# Reshaping a nanobody's contacts with a Nitrospirota protein

We start with a nanobody of 124 residues, modelled against the strands and adjoining loops of our target, a gamma-butyrobetaine hydroxylase-like N-terminal domain-containing protein from Nitrospirota.

The starting design: QVQLQESGGGLVQPGSSLRLSCAASGFSISEYYMHWVRQAPGKGPEWVSSIIRGSNIRNYATSVKGRFSISRDNPSKTLYLQMNSLRPEDSAVYYCAASKRFLLYGNVDEIDYRGQGTQVTVSS

The target: MAEIVLEPKDMSWIDKGVLGIEWNDGHRGVYPVRYLRQQCPCAACVDEWTGERRLKADEVPLLIMLQDIESVGRYALQFKWSDGHDTGIYSYQLLRRLCQCDLCQPIKPTQPRSRKLL

Modelled complex:
């Protein structure tokens, strides 16, 4: 049918440290903020040549906080973090793929995924 | 000469709707985070809603999510708050506000400009 240009409509806190994004496709995205920081796409966090992640998950503080959000053009958000990191530009497509809700994660983990969030 | 002037408050019954307006002058509202903040008698200021600078992305306090809707009209320099399904606990003076920083955790201390407020009273 018609193509939808993916955009966030609303943002809100779902829980302490869990950002919610309502998308214009009707999806409610779920984003633990530590996970978002661990998935930062910038060149300091991801090797631009190999695509391998430079940032180790344990290097992100357990109590990392999101401090500011700015729009970048009409296609991305830039997040500013309590560890001083602010170079990550998350495209809307990337954010949509990073959703951690039960629908986007069809096999509910019994244990291992909690280690990634902490 | 930054000025923010709220209007649209009043006395209404529970379940009613009200639309607040905020006329801005002396700056471009698209260059600031725009907010609604409210203060009930004997309580501290409470952040209600924001629009992210440079976008139409909105943010709401959990107490009003699904009931209130923030919007703005940049040509007329006007910010709006549509309040539906009003409850007695929504009674407060409502302030229009602007900041250079996003109030991500409702930290009203970061507000740079604030209007004089408009009273909303929800009572049966």
């Amino acid at each position: 049918m018609a193509e939808i240009v993916l955009e966030p409509k609303d943002m809100s806190w779902i829980d302490k440290g869990v950002l919610g994004i309502e998308w214009n496709d009707g999806h409610r995205g779920v984003y633990p903020v530590r996970y978002l920081r661990q998935q930062c796409p910038c060149a300091a966090c991801v090797d631009e040549w190999t695509g391998e992640r430079r940032l180790k998950a344990d290097e992100v503080p357990l109590l990392i906080m999101l401090q500011d959000i700015e729009s970048v053009g009409r296609y991305a958000l830039q997040f500013k973090w309590s560890d001083g990191h602010d170079t990550g530009i998350y495209s809307y497509q990337l954010l949509r793929r990073l959703c951690q809700c039960d629908l986007c994660q069809p096999i509910k983990p019994t244990q291992p995924r909690s280690r990634k969030l902490l | 000469q930054v000025q923010l002037q709220e209007s649209g408050g009043g006395l209404v019954q529970p379940g009613s709707s009200l639309r607040l307006s905020c006329a801005a002058s002396g700056f471009s509202i698209s260059e600031y985070y725009m907010h609604w903040v409210r203060q009930a008698p004997g309580k501290g200021p409470e952040w209600v809603s924001s629009i992210i600078r440079g976008s139409n992305i909105r943010n709401y306090a959990t107490s009003v999510k699904g009931r209130f809707s923030i919007s703005r009209d940049n040509p007329s320099k006007t910010l709006y708050l549509q309040m539906n399904s009003l409850r007695p606990e929504d009674s407060a003076v409502y302030y229009c506000a602007a900041s250079k920083r996003f109030l991500l955790y409702g930290n009203v201390d970061e507000i740079d400009y604030r209007g004089q407020g408009t009273q909303v009273t929800v009572s049966s």

Every structure and binding effect here comes from computation, not measurement. Residues are numbered sequentially along each chain, without an antibody scheme.

How does the nanobody sit? In CDR1, Tyr33 hydrogen-bonds to the target's Asp68 and Ile69. CDR2 runs alongside target residues Pro8 to Met11 and also reaches Ile69 and Glu70. In CDR3, Leu104 and Tyr105 rest against the target's Trp13 and Leu66. Each round makes one or more replacements in the parent sequence, meaning the best design so far, and we compare the variant with that parent.

## Round 1: Y33I and L104D

The binder's Tyr33 hydrogen-bonds to target Asp68 and the Ile69 backbone. Its Leu104 lies among target Trp13, Leu66, Gln67 and Ile69, with a backbone hydrogen bond to Trp13. With Y33I and L104D, the design comes out far behind in the prediction.

No reliable binding pose emerges. Putting a carboxylate among nonpolar groups is probably costly, but isoleucine also lacks tyrosine's hydroxyl, so we cannot apportion the blame.

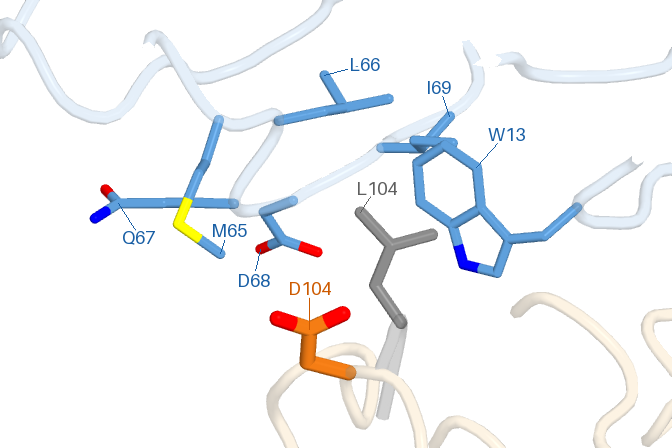
L104D is laid onto the parent's pose, with the old side chain gray, the new one orange, and target Trp13 and Met65 to Ile69 blue. These views use one predicted model apiece and draw its polar contacts as dashes; some don't hold up in repeat predictions, and the text doesn't count them.

## Round 2: R58I

Arg58 of the binder pairs its backbone with target Lys9 and Met11 and forms a salt bridge to Asp10. The prediction puts R58I far behind the parent sequence.

The variant cannot be placed with confidence. A likely reason is that isoleucine offers Asp10 no polar partner.

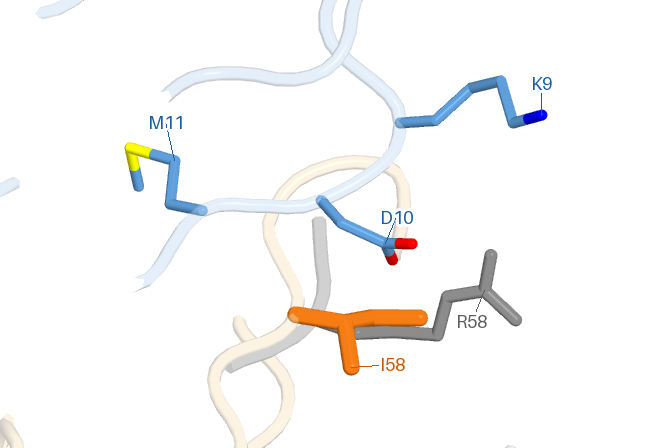
R58I is overlaid on the parent's pose beside target Lys9, Asp10 and Met11.

## Round 3: Y105A

Now take the binder's Tyr105, which contacts target Trp13, Met65 and Leu66 and hydrogen-bonds to the Leu66 backbone. Y105A comes out behind by a wide margin.

We have no trustworthy complex to inspect, but a methyl group presumably replaces neither the ring's packing nor the hydrogen bond.

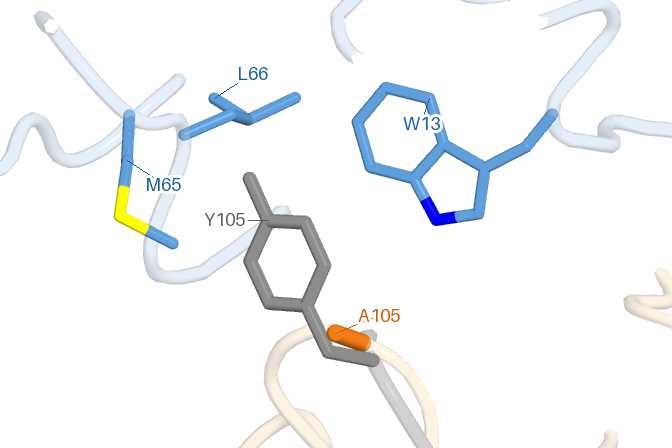
Y105A is superimposed on the parent's pose with target Trp13, Met65 and Leu66.

## Round 4: Y105E

Y105E puts glutamate in place of that same ring, beside the target's Trp13, Met65 and Leu66. This variant falls behind in the prediction.

Its pose is uncertain. Glutamate is longer than alanine, but a flexible, charged chain seems a poor substitute for an aromatic ring on this nonpolar patch.

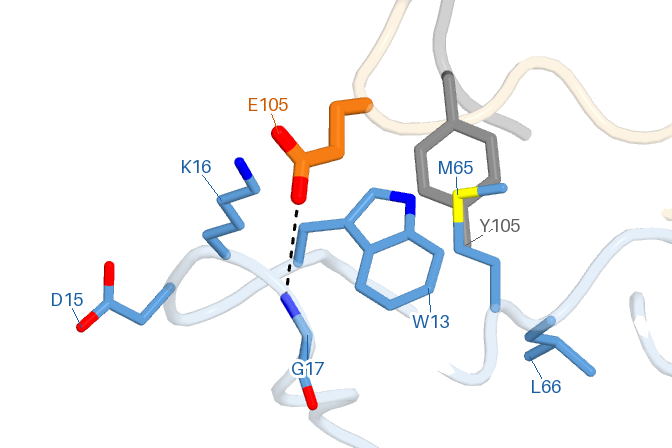
Y105E appears with nearby target residues, including Trp13, Asp15, Met65 and Leu66.

## Round 5: R58Y and Y105V

R58Y replaces the arginine paired with target Asp10, while Y105V replaces the tyrosine against target Trp13, Met65 and Leu66. Together they land far behind the parent sequence.

There is no dependable pose. Losing the salt bridge, the ring at 105, or both could account for this.

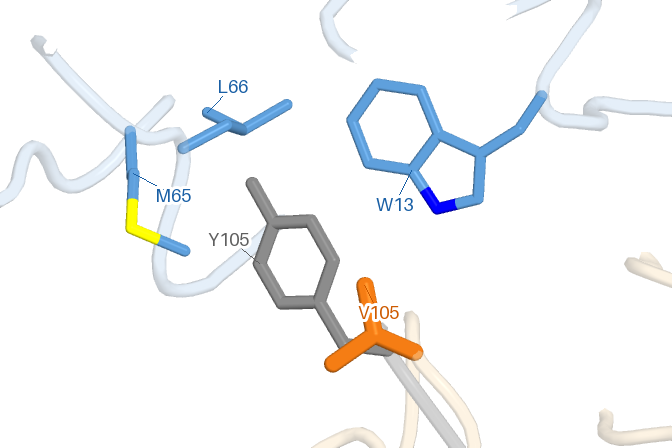
Y105V is laid onto the parent's pose near target Trp13, Met65 and Leu66.

## Round 6: I57V and N59V

In CDR2, Ile57 rests on target Pro8 and Met11, while Asn59 only grazes Met11 and Ser12. With I57V and N59V, the design comes out behind.

Its placement is unresolved. Valine at 57 may fill the space less well, though the lost amide at 59 could matter too.

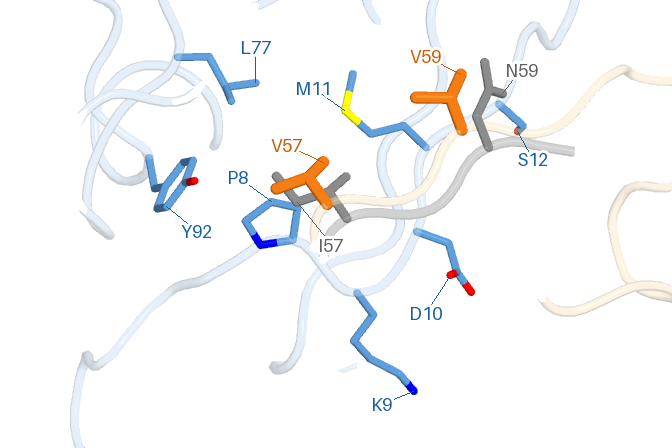
I57V and N59V are shown with target Pro8 to Ser12, Leu77 and Tyr92.

## Round 7: L104V

L104V changes only the leucine that sits among the target's Trp13, Leu66, Gln67 and Ile69. In the prediction, it trails the parent sequence.

Without a reliable pose, we can only infer why. Valine is nonpolar too, but shorter and branched closer to the backbone, so reach and shape probably matter here.

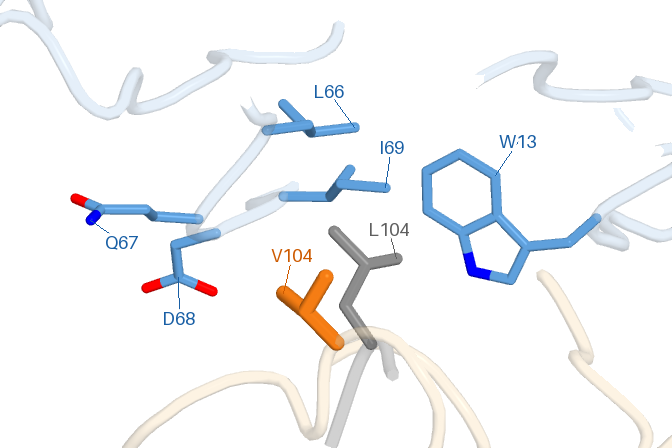
L104V is shown with target Trp13 and Leu66 to Ile69.

## Round 8: R53V and I57P

The binder's Arg53 forms a salt bridge with target Glu70, and its Ile57 contacts target Pro8 and Met11. R53V with I57P finishes far behind.

No convincing complex is modelled. Valine cannot make the salt bridge, and proline may distort the backbone next to its pairing with the target. Either could be responsible.

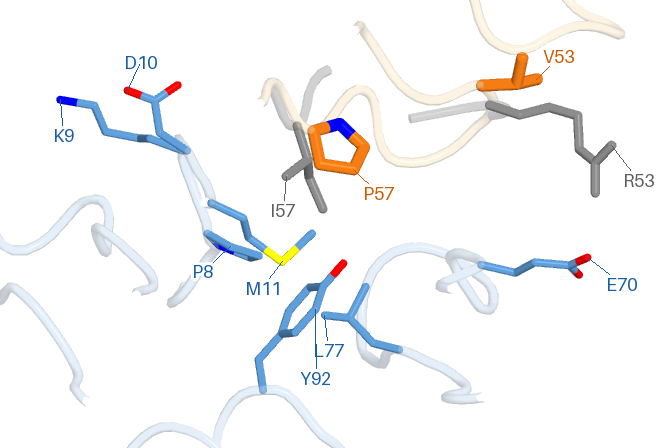
R53V and I57P are overlaid on the parent's pose, with target residues including Pro8, Met11 and Glu70.

## Round 9: I52F and N59H

Our parent sequence is still the starting design. Its Ile52 lies against target Met11 and Ile69, and its Asn59 just brushes Met11 and Ser12. With I52F and N59H, the variant comes out ahead in the prediction, and both replacements carry forward.

Phe52 keeps the same partners, while His59 hydrogen-bonds to the target's Met11 backbone and rests on Ser12. Elsewhere, the binder's Tyr105 loses contact with target Met65. The larger rings may fill the interface better, and the added hydrogen bond may help, but neither replacement is tested alone.

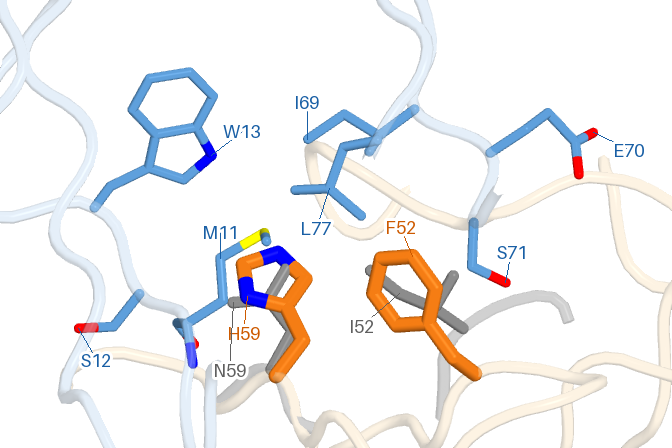
I52F and N59H appear with target residues including Met11, Ser12 and Ile69.

## Round 10: R58T

R58T replaces the arginine that bridges to target Asp10 and pairs its backbone with Lys9 and Met11. The prediction places this variant ahead, and it becomes the parent sequence.

Thr58 keeps the backbone pairing and hydrogen-bonds to Asp10 and the Lys9 backbone. Asp10 also gains a salt bridge from the binder's Lys65 and contact with its Ile57. Binder Tyr33 now touches target Glu70, although Arg53 loses a backbone hydrogen bond to target Ser71, and Leu104 loses contact with target Gln67.

Compare isoleucine, tried in an earlier parent. Both residues branch near the backbone, but only threonine has a hydroxyl. This suggests that position 58 needs a suitable polar group, not necessarily a charge.

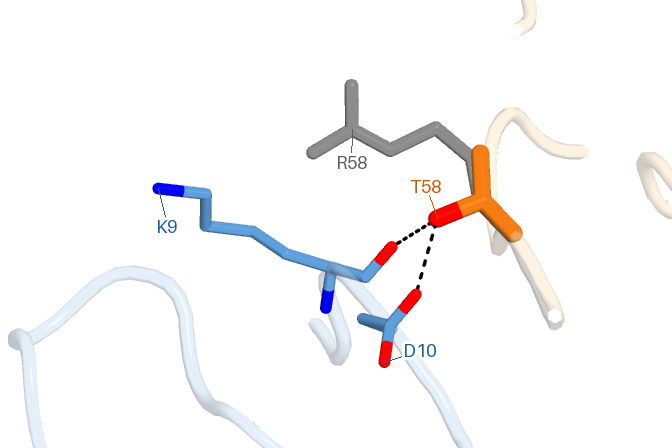
R58T is shown beside target Lys9 and Asp10.

## Round 11: S55L

The binder's Ser55 hydrogen-bonds to target Ser71. S55L comes out about level, so the parent sequence stays.

Leu55 leans on target Arg74, and binder Phe52 gains contact with Ser71. Meanwhile, binder Tyr33 loses its hydrogen bond to the target's Ile69 backbone and its packing against Glu70. The gains and losses may simply cancel.

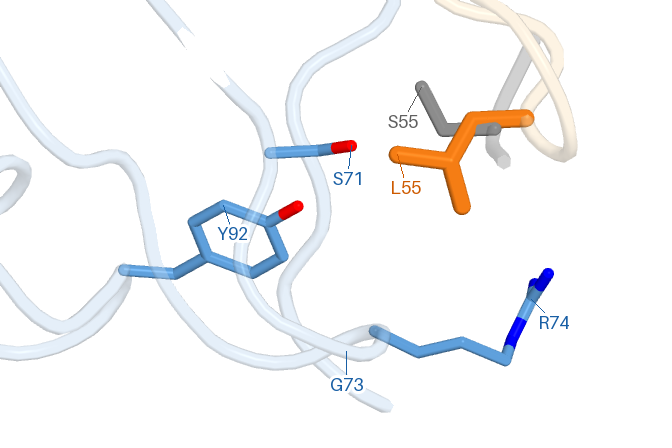
S55L appears with target Ser71, Gly73, Arg74 and Tyr92.

## Round 12: G54K and F102L

In the current parent, Gly54 hardly meets target Gly73 and Arg74, and Phe102 only skims target Asp68 and Ile69. G54K with F102L moves ahead in the prediction, and both are kept.

Lys54 finds no lasting partner on the target. Leu102 settles against Ile69 and makes a backbone hydrogen bond to Asp68, while binder Tyr33 loses its hydrogen bond and packing with target Glu70. The contacts suggest a better fit at 102, but we cannot exclude a contribution from Lys54.

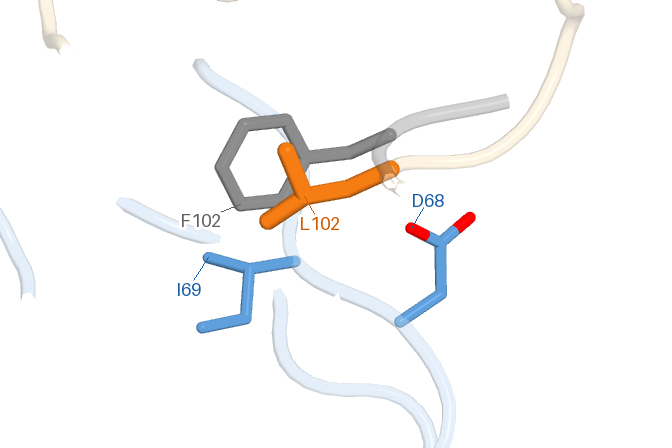
F102L is shown beside target Asp68 and Ile69.

## Round 13: T58V and L104H

The binder's Thr58 hydrogen-bonds with target Lys9, Asp10 and Met11, and its Leu104 contacts target Trp13, Leu66 and Ile69. T58V and L104H leave the design far behind.

The pose becomes uncertain. Valine has threonine's shape without its hydroxyl, and histidine brings a polar ring to a nonpolar patch, so both are plausible causes.

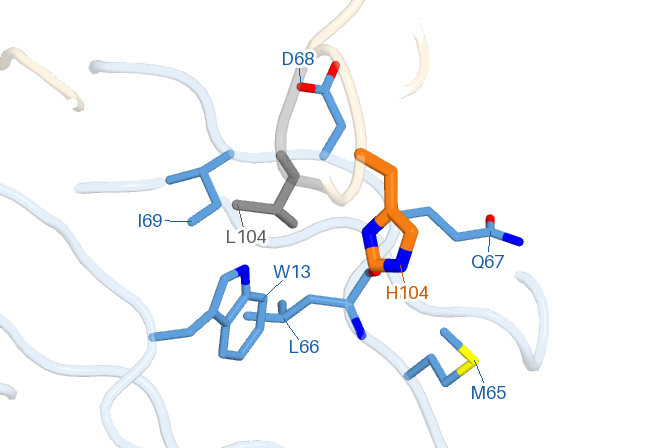
L104H is laid onto the parent's pose with target Trp13 and Met65 to Ile69.

## Round 14: R101T and L102F

In CDR3, Arg101 lies against target Asp68, while Leu102 bonds to Asp68 through its backbone and contacts Ile69. Combining R101T with L102F, which restores phenylalanine, puts the variant behind.

Thr101 scarcely reaches Asp68. Phe102 keeps the backbone bond but not the Ile69 packing. Binder Phe52 gains contact with target Ser71, while binder Ser55 and Lys65 lose their hydrogen bonds to Ser71 and Ser12, respectively. Looser packing at either replaced position may explain the result.

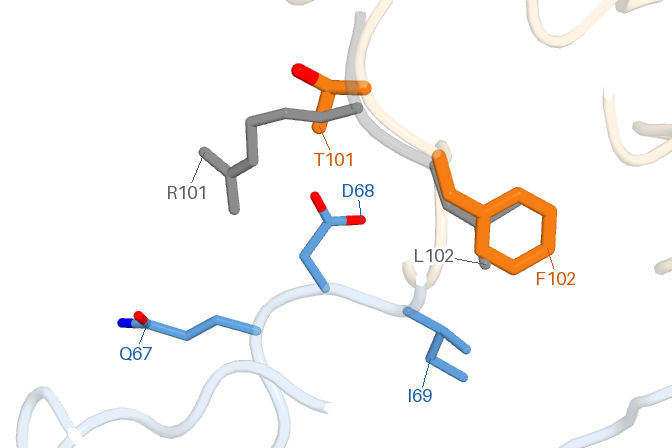
R101T and L102F appear with target Gln67, Asp68 and Ile69.

## Round 15: S55T and T58L

S55T replaces the serine bonded to target Ser71, and T58L the threonine bonded to target Lys9, Asp10 and Met11. The pair comes out behind in the prediction.

Thr55 only brushes the target. Leu58 retains the backbone pairing and touches Asp10, but lacks threonine's side-chain hydrogen bonds. The binder also loses Ile57's contact with Asp10, Lys65's hydrogen bond to Ser12 and Leu102's backbone bond to Asp68. The thinner polar network is a likely cause, and either replacement may contribute.

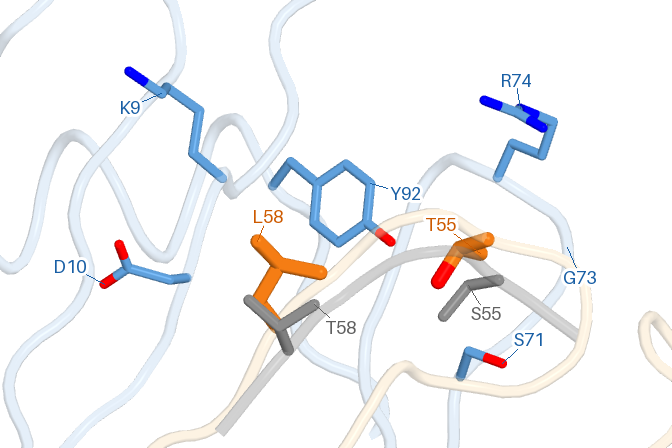
S55T and T58L are shown with target residues including Lys9, Asp10 and Ser71.

## What this target wants from a binder

The best design is the one from round 12, carrying I52F, G54K, R58T, N59H and F102L. It comes out far ahead of the start in the prediction, with a confidently modelled interface.

Its sequence: QVQLQESGGGLVQPGSSLRLSCAASGFSISEYYMHWVRQAPGKGPEWVSSIFRKSNITHYATSVKGRFSISRDNPSKTLYLQMNSLRPEDSAVYYCAASKRLLLYGNVDEIDYRGQGTQVTVSS

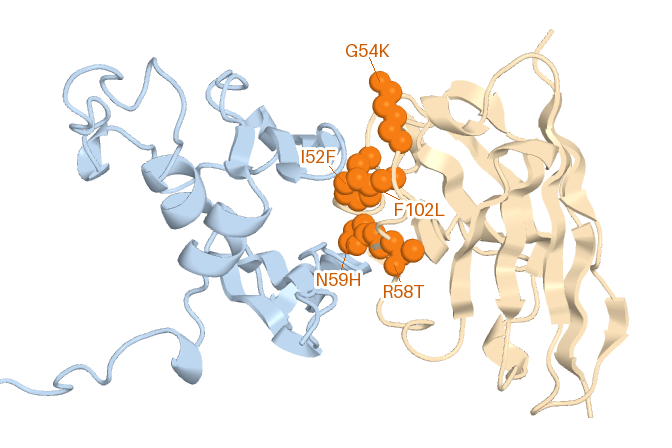
The whole final complex shows the target in pale blue, the binder in pale orange, and side chains that differ from the start as orange spheres.

Along the target's Lys9 to Met11 strand, the predictions favor backbone pairing with polar support. Threonine does best among the residues tried at binder position 58, with His59 bonding to Met11 and framework Lys65 supplying a charge for Asp10. Nonpolar Phe52 and Ile57 cover Met11, while binder Tyr33, Arg53 and Ser55 make polar contacts with the target's Ile69 backbone, Glu70 and Ser71.

Over the target's Trp13, Leu66 and Ile69, the predictions favor substantial hydrophobic side chains from CDR3: leucine at 104 and tyrosine at 105. Leucine also appears to suit 102, though, like Phe52 and His59, it is only tested alongside another replacement.

They argue against a purely nonpolar side chain at 58, and against shrinking 104 or 105 or making them acidic. For predicted binding, aim to give the target's strand hydrogen-bond partners and keep its nonpolar patch well covered.